# Nanobody side chains at the surface of a response regulator receiver protein

The target, a response regulator receiver protein: MLHCFIVDDSDIIRKFTRLIFENLGFRVSEADGPVAAFERLRTESPDYILVDWRLPDTNSIEFIAKLRTLPLDQRPYIIYLVTENEPHEIKRALAAGADSFLLKPFNREIIEMKLAEIRVTA

The starting nanobody: QLQLVESGGGLVQAGGSMRLSCAASGSVRGHIMGWHRQAPGKQRELVAAIYDEYTIYDDSVKGRFTISRDNTKNTVYLQMNSLKVEDTAVYYCARLGFGLSGERDYWGQGTQVTVSS

The predicted pose of the binder on its target:
Amino acid sequence: MLHCFIVDDSDIIRKFTRLIFENLGFRVSEADGPVAAFERLRTESPDYILVDWRLPDTNSIEFIAKLRTLPLDQRPYIIYLVTENEPHEIKRALAAGADSFLLKPFNREIIEMKLAEIRVTA
Amino acid sequence: QLQLVESGGGLVQAGGSMRLSCAASGSVRGHIMGWHRQAPGKQRELVAAIYDEYTIYDDSVKGRFTISRDNTKNTVYLQMNSLKVEDTAVYYCARLGFGLSGERDYWGQGTQVTVSS
């Protein structure tokens, strides 16, 4: 069972994102900010990490860079979540260690297409 | 500008049922639609939300309340069963944004629900 870890401070968006991934057969864990995220990652090594562009008290791109320094058992696929297609910011997130990005809002079909895209390019 | 108009509120006895409606002047399809409530002296809190085929509920209303929508009528509903006195509040319909510029929340004026013992 694949493991998706969601880092997003929006309670409603995080809940809908969880429901989508669970319906696709993922095990899901979540954190509402970077402190909670790092605590979870001490004992978890997810296959996917979704990182919202807006997190409390930290820059999400710096958070992604810090994730890449952690001694995780496996290298997670990191998806940067945004609400606007800002090429400069997205390029900075990819350079920091994100593997791709997703525009919000997204539904089951959008997630399925993203996952299929990952398989084709992998 | 999107307008949201709630209706269906009023006085009901505990254990009773009530259905709220929210008529939108624009599309509800593809958006996060929600019902929030605010009791006297308390903060506004989420009651239920619907997005695509998914629904979420506050734990205090699970099993008693049902959110639904009719995309052709641009209307969102809240069916409230087994009402309790603590459900007394002003209920607001909302179309929720994602918290960025160009994406904003839209709120109705609210409808009063009063549950008497």

Residues are numbered sequentially along each chain, without an antibody numbering scheme. The site on the target combines a largely hydrophobic helical face, running from Ile12 to Asn23, with loops that include Thr83 and the stretch from Lys104 to Asn107.

At the start, binder residues Ile32, Ala49, Tyr51, Tyr54 and Ile56 gather around target Phe16. In CDR3, Phe98 rests against target Ile13 and Pro105, while Leu100 meets target Thr83.

All structures and binding effects here are model predictions, and experiments might disagree. Each design is made from, and compared with, the best one so far, called the template.

## CDR3 and the helical face

The first design, G97S, is predicted to boost binding and becomes the template. Gly97 has no stable contact with the target, and serine only grazes target Ile13. The benefit may be indirect: the binder's Phe98 gains a backbone hydrogen bond to target Lys104, and its Ala49 reaches target Ile12. Serine, being less flexible than glycine, may help hold CDR3 in position.

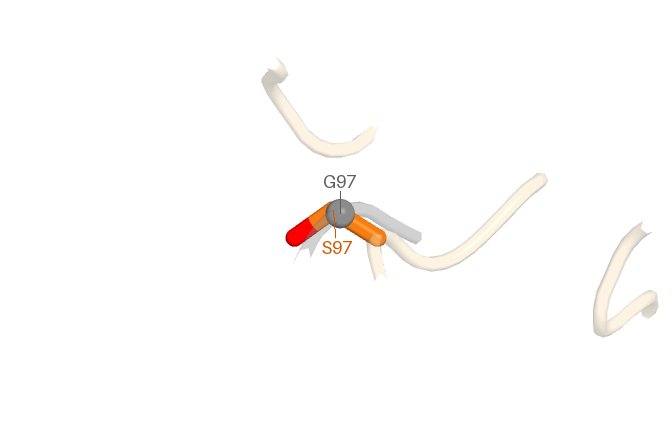
G97S, with the old side chain gray and the new one orange; target residues, blue in close-ups, are too distant to appear here. Dashes in these pictures mark polar contacts in a single prediction; a bond that most other predictions lack is treated as absent in the text.

Combining D52P and I56V in CDR2 is predicted to diminish binding greatly. In the template, Asp52 brushes target Asn107, and Ile56 lies across target Ile12, Lys15, Phe16 and Leu19. The variant has no reliably modelled complex. Proline may distort the loop and valine may fall short of the helix, but their effects cannot be separated.

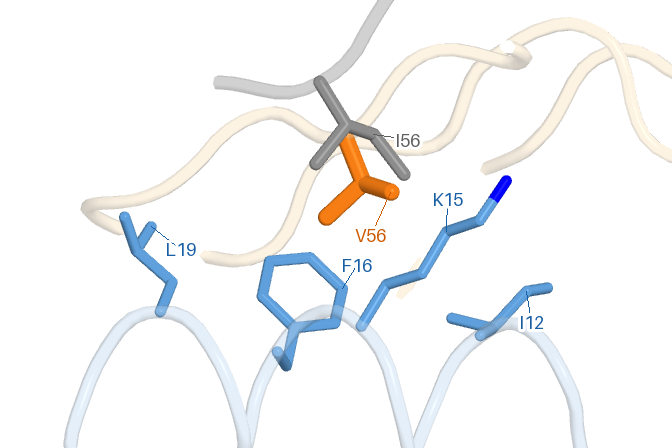
I56V beside target Ile12, Lys15, Phe16 and Leu19.

With I56T and L100F together, predicted binding diminishes. Phe100 keeps leucine's target partners, Thr83, Lys104 and Pro105, whereas the smaller, polar Thr56 holds only target Phe16. Binder Leu46 and Ala49 also lose target Ile12. This suggests trouble at position 56, though neither swap is isolated.

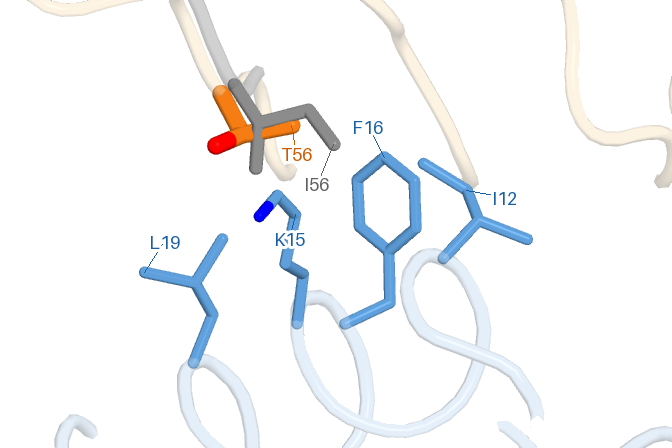
I56T with target Ile12, Lys15, Phe16 and Leu19.

The single swap F98D is also expected to diminish binding. Aspartate still meets target Ile13, but gives up phenylalanine's packing against Lys104 and Pro105, along with the backbone hydrogen bond. Binder Leu100 loses target Lys104 too. Despite the nearby lysine, a broad nonpolar ring seems to suit this spot better than a negative charge.

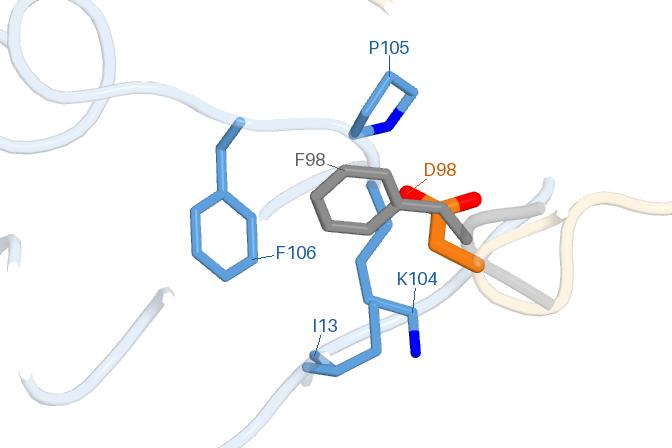
F98D near target Ile13, Lys104, Pro105 and Phe106.

Pairing Y54G with F98H sharply diminishes predicted binding, and the nanobody cannot be placed with confidence. Glycine removes the ring that covers target Phe16, Leu19, Ile20 and Asn23, while histidine puts a smaller, more polar ring in CDR3. Either change could contribute.

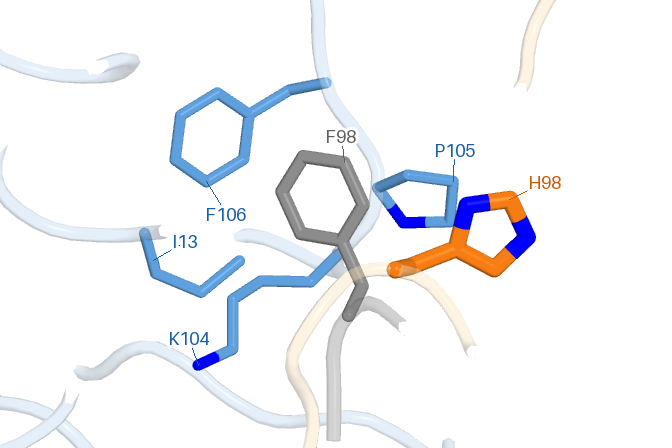
F98H near target Ile13, Lys104, Pro105 and Phe106.

## CDR2 around target Phe16

I56L leaves predicted binding about the same, so the template keeps isoleucine. Leucine retains target Lys15, Phe16 and Leu19, although both it and binder Ala49 lose target Ile12. Those Ile12 contacts appear dispensable when an equally large hydrophobic side chain covers the rest.

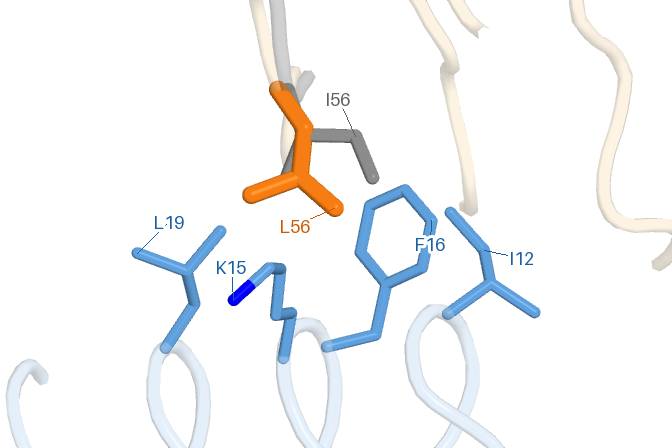
I56L against target Ile12, Lys15, Phe16 and Leu19.

At the same position, I56A is predicted to diminish binding strongly. Alanine touches target Lys15 and Phe16 but reaches neither Ile12 nor Leu19, and binder Leu46 also parts from Ile12. The comparison with leucine suggests that nonpolar bulk extending to target Leu19 is what matters.

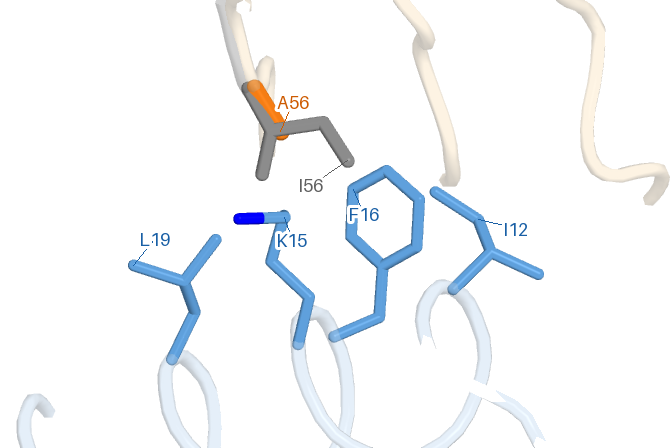
I56A with target Ile12, Lys15, Phe16 and Leu19.

The swap I50L makes little difference to predicted binding and is not kept. Both side chains merely skim target Phe16, so there is probably little to gain or lose from such a conservative exchange.

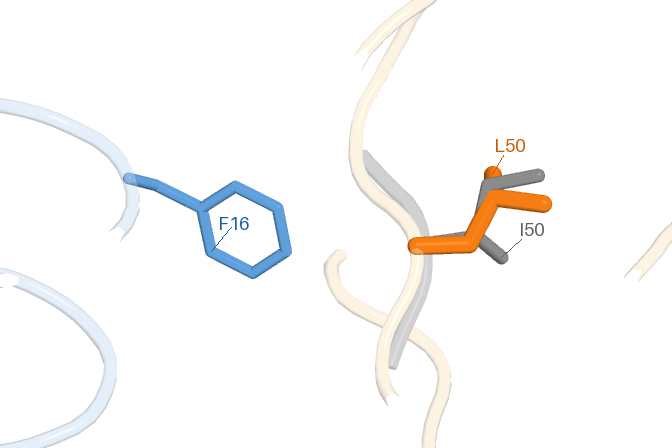
I50L beside target Phe16.

Next door, Y51I greatly diminishes computed binding. Tyr51 packs against target Phe16 and hydrogen bonds to the backbone of target Phe106, linking the helix and loop parts of the site. Isoleucine has neither ring nor hydroxyl, a plausible cause, although no dependable structure is available to confirm it.

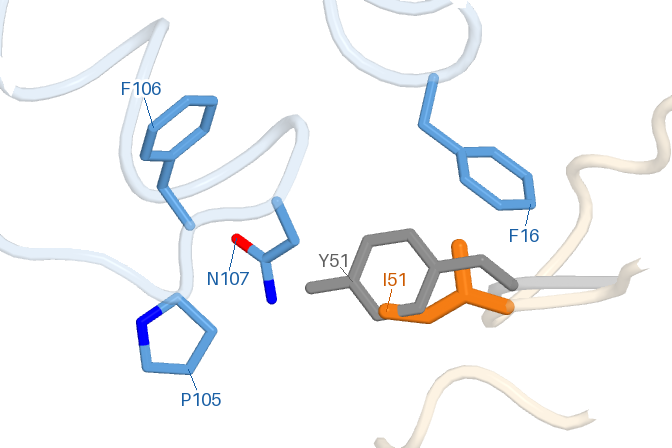
Y51I with target Phe16, Pro105, Phe106 and Asn107.

A design carrying E53Q and Y54W is predicted to diminish binding. Binder position 53 only grazes target Arg108 either way, and tryptophan meets the same helical residues as tyrosine. Elsewhere, binder Tyr51 gains target Phe106 and binder Ala49 loses target Ile12. These contacts do not readily explain the result.

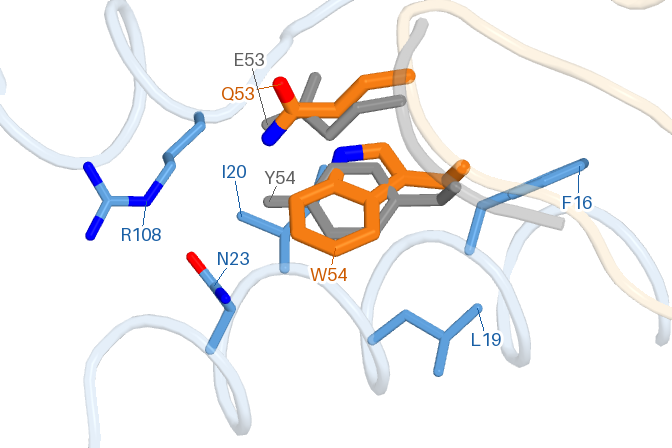
Y54W and E53Q with target Phe16, Leu19, Ile20, Asn23 and Arg108.

With Y51W, predicted binding diminishes steeply. The larger ring touches target Phe16, Phe106 and Asn107, but the hydrogen bond to Phe106 disappears. So do the bond from binder Phe98 to target Lys104 and the contact of binder Ala49 with target Ile12. Extra packing apparently cannot replace well-placed hydrogen bonds.

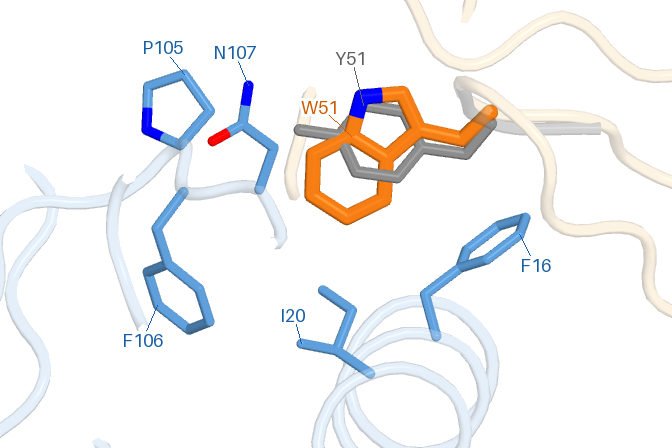
Y51W among target Phe16, Ile20, Pro105, Phe106 and Asn107.

## Both binder loops and the rim of the site

Together, I56L and S97D are expected to diminish binding. Leu56 makes the same contacts as when it is tolerated alone, which points to Asp97. Aspartate lacks serine's light touch on target Ile13, and neighboring Phe98 loses target Pro105 and its hydrogen bond to target Lys104. New contacts from binder Tyr51 to target Pro105 and Phe106 seem not to compensate.

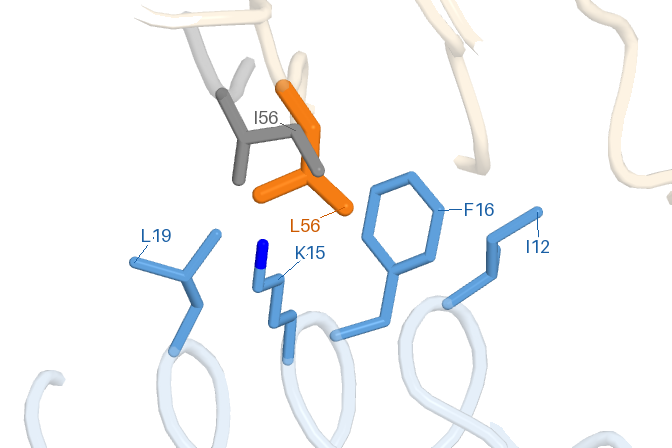
I56L in this paired design, with target Ile12, Lys15, Phe16 and Leu19.

Y54F is predicted to boost binding, and it joins G97S in the template. Phenylalanine keeps target Phe16, Leu19, Ile20 and Asn23 and adds Arg108. Binder Tyr51 gains target Asn107, while binder Leu46 and Ala49 release target Ile12. Removing the hydroxyl may let the ring settle more comfortably on this mostly nonpolar patch.

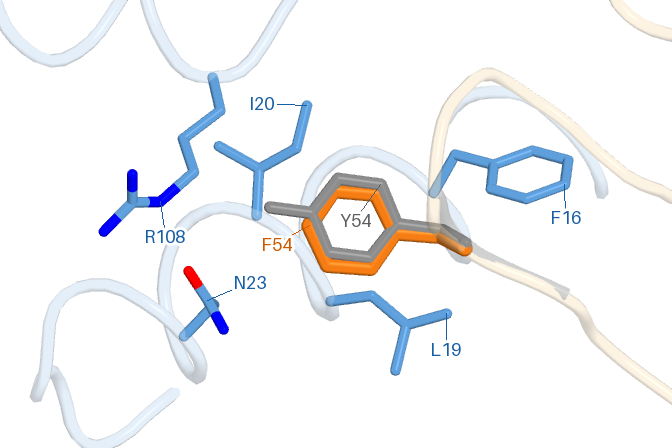
Y54F against target Phe16, Leu19, Ile20, Asn23 and Arg108.

Adding E53Q and L100S boosts predicted binding, and both swaps enter the template. Gln53 brushes target Asn23 as well as Arg108, while Ser100 keeps target Thr83 but gives up Lys104 and Pro105. Binder Asp52 now packs against target Asn107 and hydrogen bonds to the Arg108 backbone, and binder Ile32 picks up target Ile12. A small shift in the nanobody's seating could explain the gain, but neither swap can be credited alone.

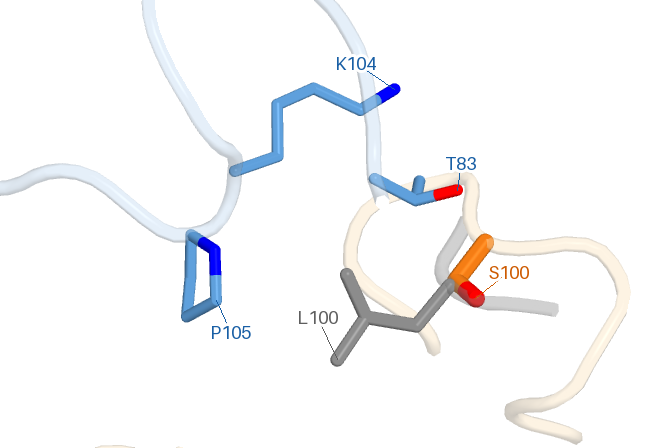
L100S beside target Thr83, Lys104 and Pro105.

## Along the target's Lys104 to Asn107 loop

Y51V is predicted to diminish binding severely, and no trustworthy bound arrangement emerges. The template's tyrosine lies against target Phe16 and Phe106 and bonds to the latter's backbone. Valine, like isoleucine, presumably lacks both the reach and the polar tip for this job.

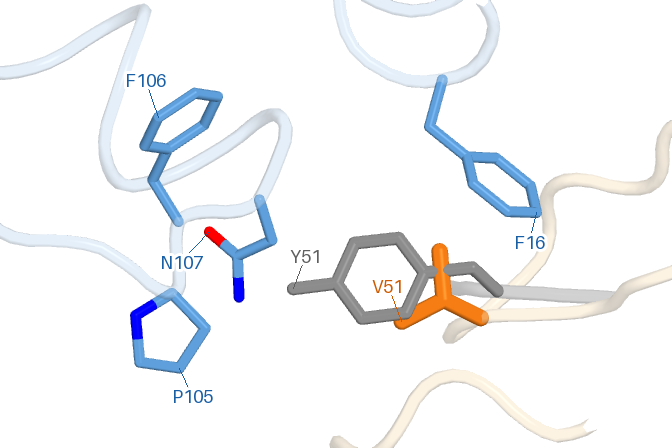
Y51V with target Phe16, Pro105, Phe106 and Asn107.

After G99K, predicted binding is essentially unchanged, and the template keeps glycine. Gly99 lightly touches target Ile13, Trp53, Thr83 and Lys104, whereas lysine packs against target Thr83, Lys104 and Pro105. The added contact may be offset by the cost of fixing a flexible, positive side chain beside another lysine.

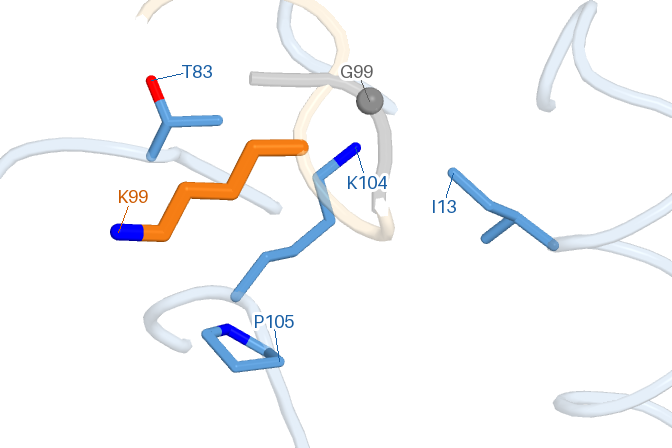
G99K near target Ile13, Thr83, Lys104 and Pro105.

The pair T55S and F98Y diminishes predicted binding. Binder position 55 skims target Phe16 and Leu19 before and after. Tyr98 retains target Ile13, Lys104 and Pro105 but loses Phe106 and the hydrogen bond to Lys104. Binder Ile32 and Ile56 also lose target Phe16 and Leu19, respectively. The new hydroxyl may displace the ring, though T55S could share the responsibility.

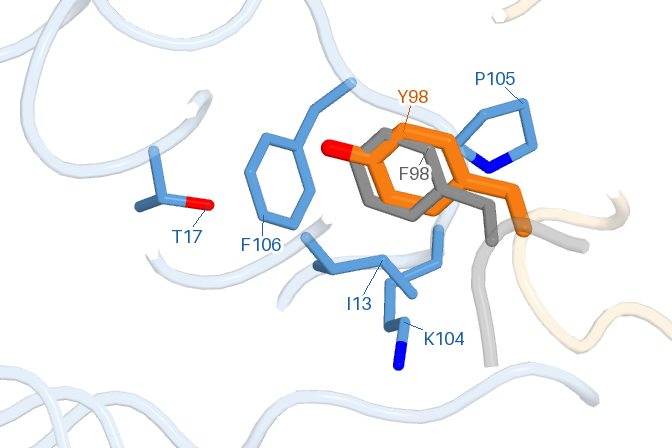
F98Y with target Ile13, Thr17, Lys104, Pro105 and Phe106.

## The whole interface

The best design of the series carries E53Q, Y54F, G97S and L100S. Its interface is modelled with confidence, and it is predicted to bind far better than the starting nanobody.

Its sequence: QLQLVESGGGLVQAGGSMRLSCAASGSVRGHIMGWHRQAPGKQRELVAAIYDQFTIYDDSVKGRFTISRDNTKNTVYLQMNSLKVEDTAVYYCARLSFGSSGERDYWGQGTQVTVSS

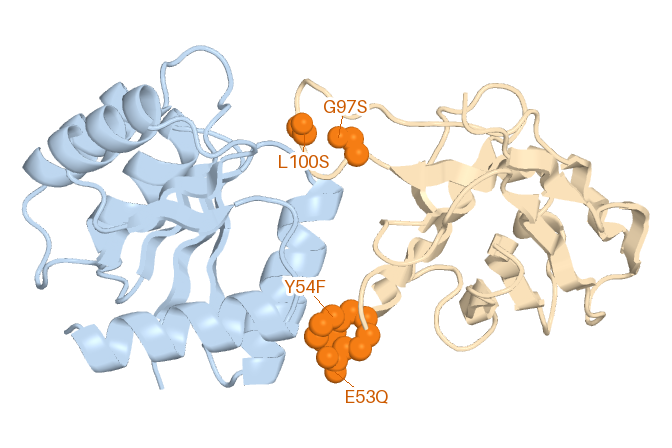
The final complex, with the target pale blue, the binder pale orange and the side chains that differ from the start as orange spheres.

The predictions favor a binder that covers the target helix around Phe16 with hydrophobic side chains and hydrogen bonds to the adjoining loop. Binder positions 51, 54, 56 and 98 carry this interface. Position 51 calls for tyrosine, with its ring and hydroxyl, and position 54 does best with phenylalanine. Position 56 needs the bulk of isoleucine or leucine, and position 98 favors phenylalanine, with its backbone bonded to target Lys104.

Around that core, the predictions favor serine at 97 and the combination of Gln53 with Ser100, and they tolerate Leu50 or Lys99. They argue against aliphatic residues or tryptophan at 51, small side chains at 56, and aspartate at 98 and probably at 97.